Shaping a minibinder for a DUF6924 protein

Target, a DUF6924 domain-containing protein from Catenuloplanes, or possibly one domain of it: MLPVTESTLVVRTDFADPDAWARVRRAVAEPPGRDLISAAFTFVDDPAHAGLSPRRALELVPPRPSHPMIALADSVTMSSPYLPLLVVDLADDPGGTFRSAPEVLWHVASSLFVAPGYFHEYVRSVDPDGIYRCGGRDGQIKVLSAIASLKGVPFDADDYDFTDAPAASRRR

Starting minibinder, 79 residues: MDEEEVRERYRRAVEEAPPKLRANVALFIVVKMIVDGRVTAAGVEAVYDALRAVSDDPEGREYAEILRRFLEEVREEER

Structure prediction before any mutation:
Amino acid sequence: MLPVTESTLVVRTDFADPDAWARVRRAVAEPPGRDLISAAFTFVDDPAHAGLSPRRALELVPPRPSHPMIALADSVTMSSPYLPLLVVDLADDPGGTFRSAPEVLWHVASSLFVAPGYFHEYVRSVDPDGIYRCGGRDGQIKVLSAIASLKGVPFDADDYDFTDAPAASRRR
Amino acid sequence: MDEEEVRERYRRAVEEAPPKLRANVALFIVVKMIVDGRVTAAGVEAVYDALRAVSDDPEGREYAEILRRFLEEVREEER
Repeated sequence: MLPVTESTLVVRTDFADPDAWARVRRAVAEPPGRDLISAAFTFVDDPAHAGLSPRRALELVPPRPSHPMIALADSVTMSSPYLPLLVVDLADDPGGTFRSAPEVLWHVASSLFVAPGYFHEYVRSVDPDGIYRCGGRDGQIKVLSAIASLKGVPFDADDYDFTDAPAASRRR
Repeated sequence: MDEEEVRERYRRAVEEAPPKLRANVALFIVVKMIVDGRVTAAGVEAVYDALRAVSDDPEGREYAEILRRFLEEVREEER
């Protein structure tokens, strides 16, 4: 049973490496520009979900979920330096998937929430290695600068570290 | 063309959002317009009107003012 929450779920499904899970949580929770965004995630760390597939996850989601997606942190996530989370569609075509870098998961979640019907655009937009990165540094800057401009706050991209390596590579 | 349909879509997106998220949903719709290069005064006005119609908490008022200022900027650019 997956929890009922107003936050987007990030579900641990691989339990071999607690250090990798800690890096995933940090990278998802502390993206570049965290101070400008309001996305929130609920991290589910329950061994009962070991090996949970997207299809099985759909069966465990409460009916009429409040969010259009869920993210799985699986063995592929944990074993890659890029920590690619498996995003599972709950709305447009339930069970569809793509891999998202953790530093842009907030943008994926926010975008799907406000723009139903756009899941397939993310599937088409993954990088050549199969990971969606929002156009990398330049794409992330474009989104963050738009937010900062609307909020009337200064934005200097040089204040942030947009490296592909998850923020977790900077130890706690 | 499809202006009324777009206005209705934005209105529903804001209204159907959980009440505590409405201000953030409204702001992020406009962020996507900017990022996608498709900002219009009509689009921004639709989002602004929708937020004003359903939210009167302090964050809703703050974000409505943000959108009002941006709407005026977009109108100036379209003249």

The target's site combines helical surfaces around S110, F113 and V114 and around A146, I147 and L150 with loop residues such as E6 and S38. The binder meets it mainly with helices 2 and 4. All structures and binding effects here come from computation, not experiment. Each candidate carries substitutions in the binder and is compared with the baseline, the best design so far.

Binder V30, in helix 2, rests against target L150. What follows from V to D at position 30? The candidate underperforms in silico by a wide margin. The model cannot place it reliably, so its contacts are unknown, but a charge probably sits poorly against leucine.

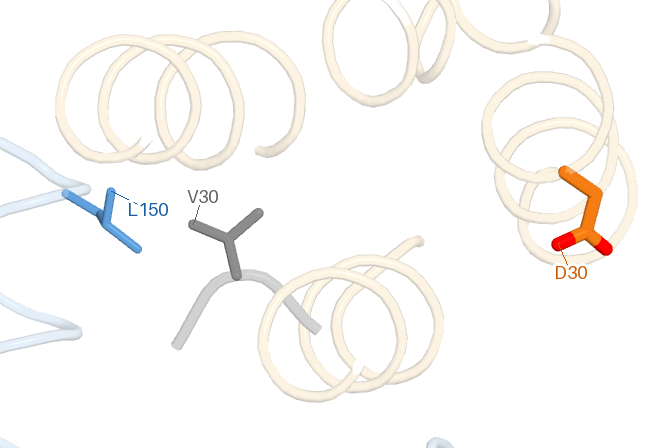
V to D at position 30, overlaid on the baseline pose near target L150, with the old side chain gray, the new one orange and target residues blue. Dashes in these pictures mark polar contacts in a single prediction; the text follows the consensus of the predictions, so the two can differ.

Binder V25 touches target F113 and V114, while binder L27 touches L150. How does V to E at position 25 fare together with L to Y at position 27? The pair is less likely to bind, by the model. Both residues keep their partners and Y27 adds K151, but binder F28 loses H107 and S111. A charge on a nonpolar patch may be costly, though neither substitution is tested alone.

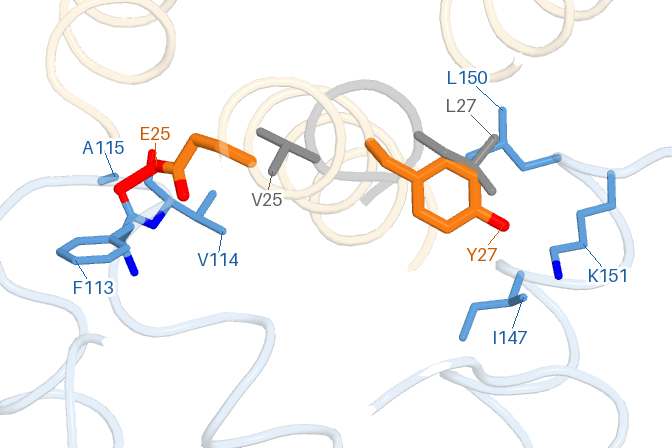
V to E at position 25 and L to Y at position 27, with target F113, V114, L150 and K151.

Binder E73, in helix 4, has no lasting contact with the target. Does E to R at position 73 matter? It does: the candidate outperforms in silico and becomes the baseline. R73 hydrogen bonds to the backbone of target S149 and L150. Arginine is long and donates hydrogen bonds, which likely suits the exposed carbonyls at this helix end.

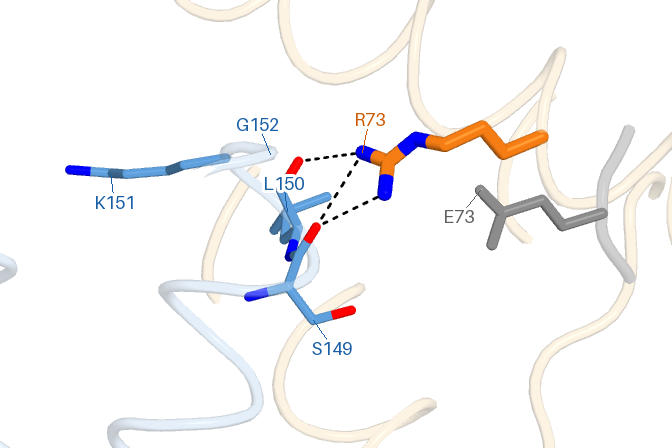
E to R at position 73, with target S149, L150, K151 and G152.

Binder L67 only grazes target L150. What comes of L to I at position 67? The model rates the two about equally, and the baseline stays. I67 has no steady target contact, suggesting that the original touch contributes little.

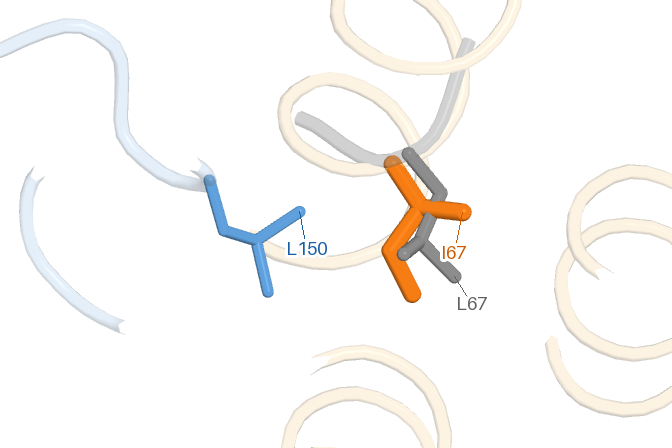
L to I at position 67, with target L150.

Binder F70 lies against target L150. How about F to V at position 70? This candidate underperforms in silico. V70 scarcely reaches L150, and binder P18 and L21 lose target F113. Valine seems too short to replace the ring.

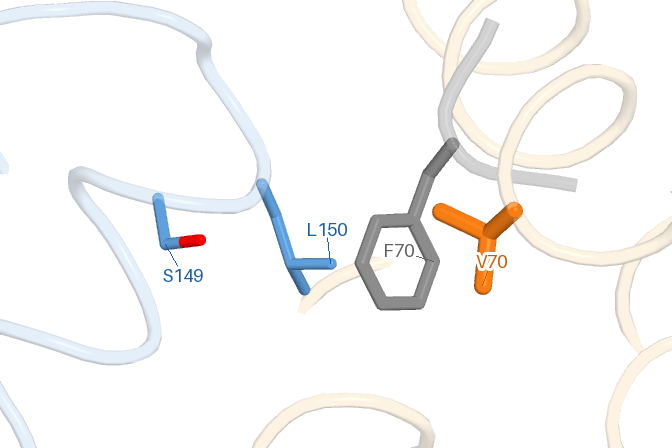
F to V at position 70, with target S149 and L150.

Binder P18, in the loop before helix 2, contacts target F113. What does P to L at position 18 do? Predicted binding hardly moves, and proline stays. L18 settles against target S66 instead, apparently an even trade.

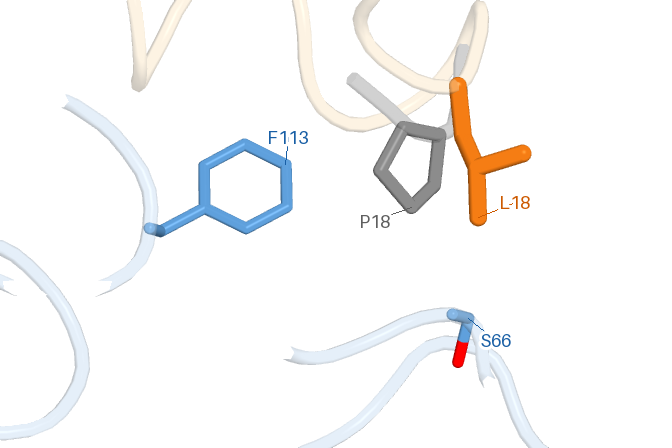
P to L at position 18, with target S66 and F113.

Binder I66 touches target L150 and K151. Where does I to R at position 66 lead? By the model, the candidate is less likely to bind. R66 keeps K151 but loses L150, and binder P18 and L21 come away from F113. Giving up nonpolar packing and placing a positive charge beside lysine may both hurt.

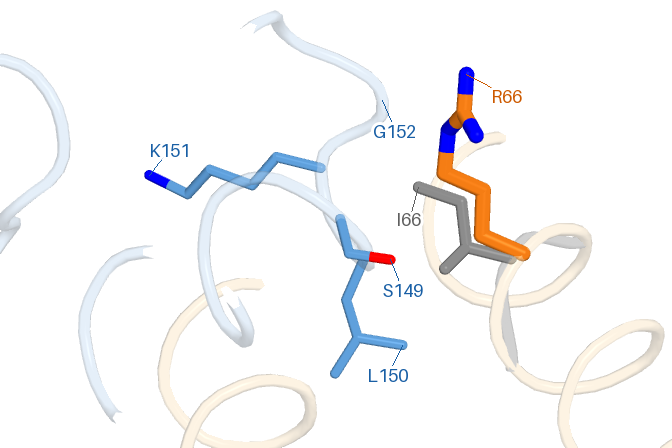
I to R at position 66, with the old binder overlaid on the new pose near target L150 and K151.

Binder L21, in helix 2, leans on target F113. What happens with L to M at position 21? The candidate outperforms in silico, so M21 joins R73 in the baseline. It still contacts F113, and hydrogen bonds appear from binder K20's backbone to target E6 and from binder Y63 to target S38. Flexible methionine may fit the ring more comfortably, letting its neighbours settle.

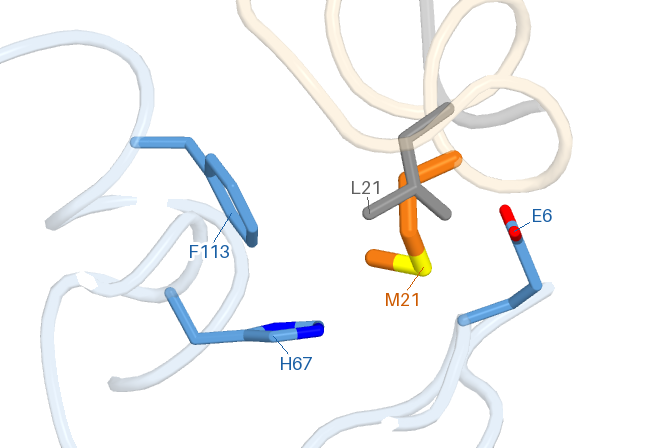
L to M at position 21, with target E6, H67 and F113.

Binder E59 hydrogen bonds to target S38. Does E to Q at position 59 make a difference? Hardly any, by the model, and the baseline stands. Q59 keeps the bond, so the negative charge appears unnecessary.

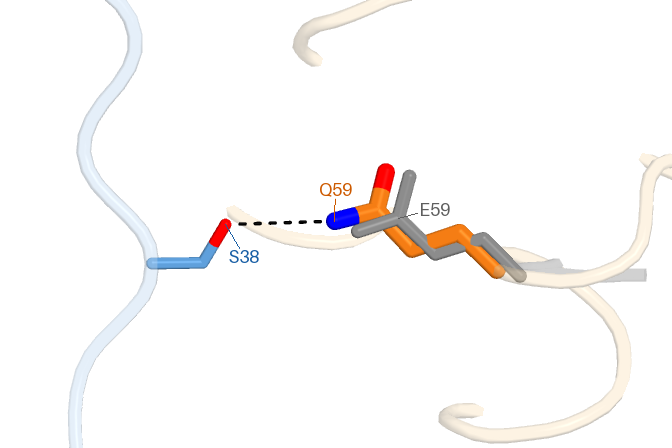
E to Q at position 59, with target S38.

Binder V31 sits against target I147. What is the effect of V to A at position 31? The result is a candidate that underperforms in silico. A31 only brushes A146, I147 and L150, and the hydrogen bonds to target E6 and S110 disappear. Alanine probably leaves this nonpolar space underfilled.

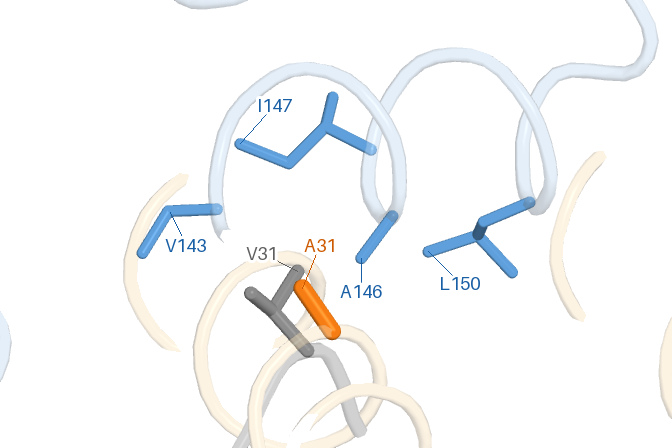
V to A at position 31, with target V143, A146, I147 and L150.

Binder V30 contacts target L150, and binder Y63 rests on and hydrogen bonds to target S38. What of V to I at position 30 combined with Y to L at position 63? The candidate draws level in silico and is not adopted. I30 holds L150, consistent with a nonpolar preference there, while L63 makes no steady contact. Binder Y10 and A13 gain target V114, so gains and losses may cancel.

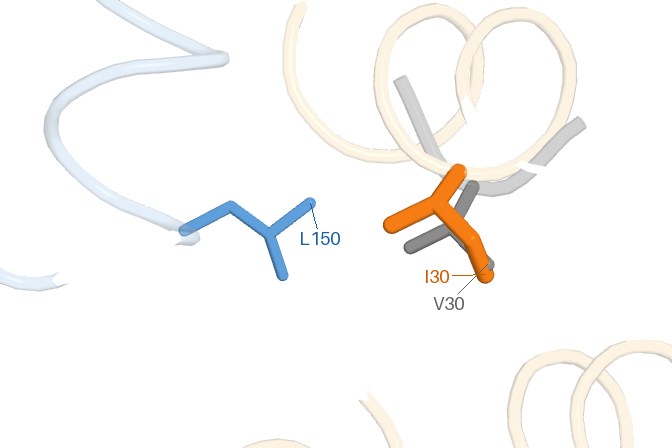
V to I at position 30, with target L150.

Binder K20 touches target E6 and hydrogen bonds to it through the backbone. How does the model treat K to A at position 20? The candidate is about as likely to bind, and lysine stays. A20 preserves both interactions, which suggests that neither needs a long, charged side chain.

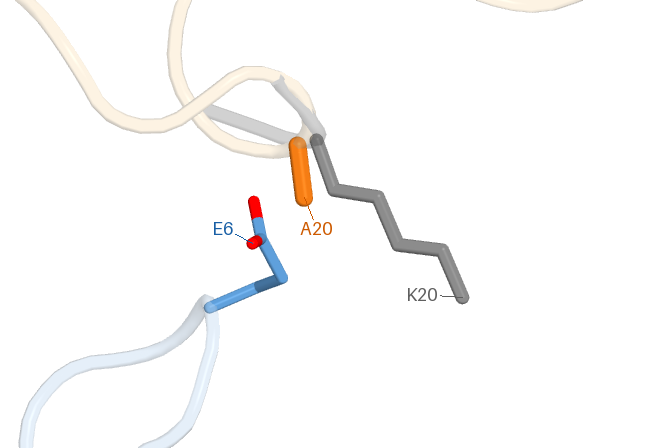
K to A at position 20, with target E6.

In the present baseline, binder P18 contacts target E6, S66, H67 and F113. What about P to I at position 18? It underperforms in silico. I18 retains only S66, and binder K20 loses its hydrogen bond to E6. Leucine also contacted S66 without a penalty, though on an earlier baseline, so isoleucine's branching near the backbone or the changed surroundings may be responsible.

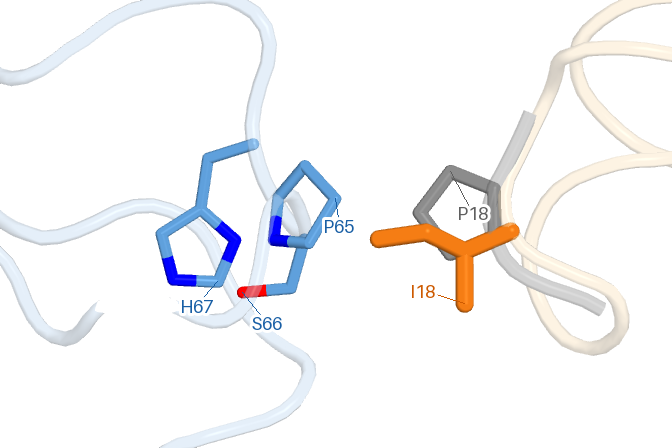
P to I at position 18, with the old binder overlaid on the new pose near target P65, S66 and H67.

Binder N24 hydrogen bonds to target S110, and binder F28 contacts target W106, H107, S110, S111 and V143. What results from N to P at position 24 with F to H at position 28? This pair is more likely to bind, by the model, and enters the baseline. P24 nestles against S38 and A39, H28 lies on S110, S111 and V114, and binder L27 shifts from L150 to I37, S38 and I147. Proline may steady the early part of helix 2, and histidine may suit the serines, but their contributions cannot be separated.

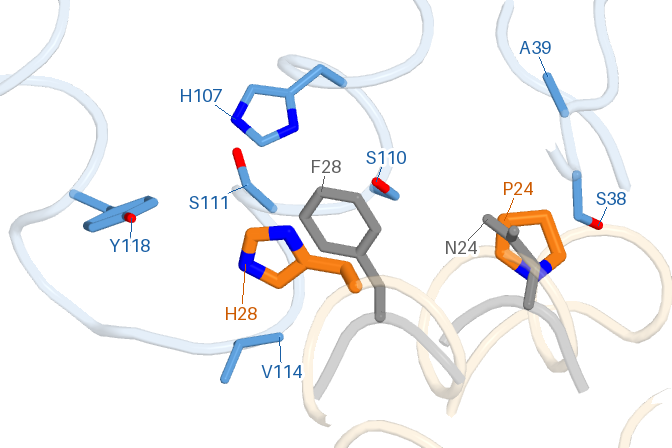
N to P at position 24 and F to H at position 28, with target S38, A39, S110, S111 and V114.

Binder I34 meets target A146 and L150. What does I to M at position 34 bring? The candidate performs about the same in silico, so isoleucine remains. M34 keeps both partners and adds S149, suggesting that either nonpolar side chain serves.

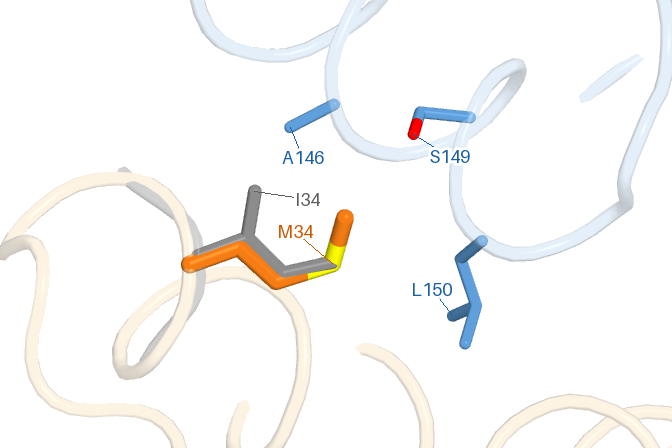
I to M at position 34, with target A146, S149 and L150.

The best design overall carries M21, P24, H28 and R73. It far outperforms the starting design in silico, and its interface is predicted with confidence.

Final sequence: MDEEEVRERYRRAVEEAPPKMRAPVALHIVVKMIVDGRVTAAGVEAVYDALRAVSDDPEGREYAEILRRFLERVREEER

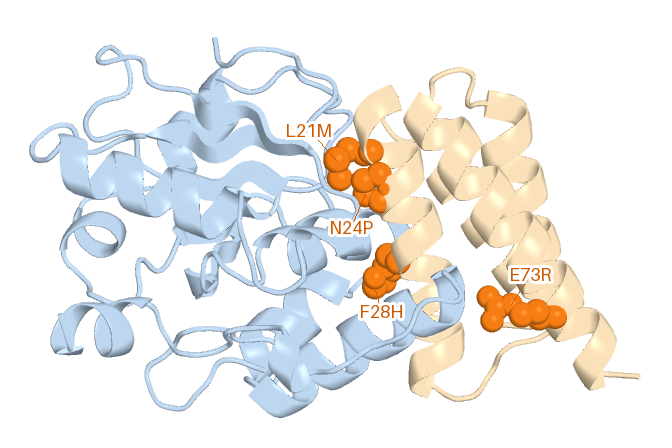
The final complex, with the target pale blue, the binder pale orange and side chains that differ from the start as orange spheres.

The predictions favor nonpolar cover for target I147 and L150, supplied by binder V30, V31, I34, I66 and F70, with arginine at position 73 reaching the neighbouring backbone. Around target F113 and V114, they favor methionine at binder position 21 and retain P18 and V25. They also favor P24 and H28 as a pair, facing the target's S38 and S110 regions. Binder positions 20, 34, 59 and 67 tolerate the alternatives tried. By the model, the things to avoid are aspartate at position 30, arginine at 66, smaller side chains at 31 and 70, isoleucine at 18, and E25 combined with Y27.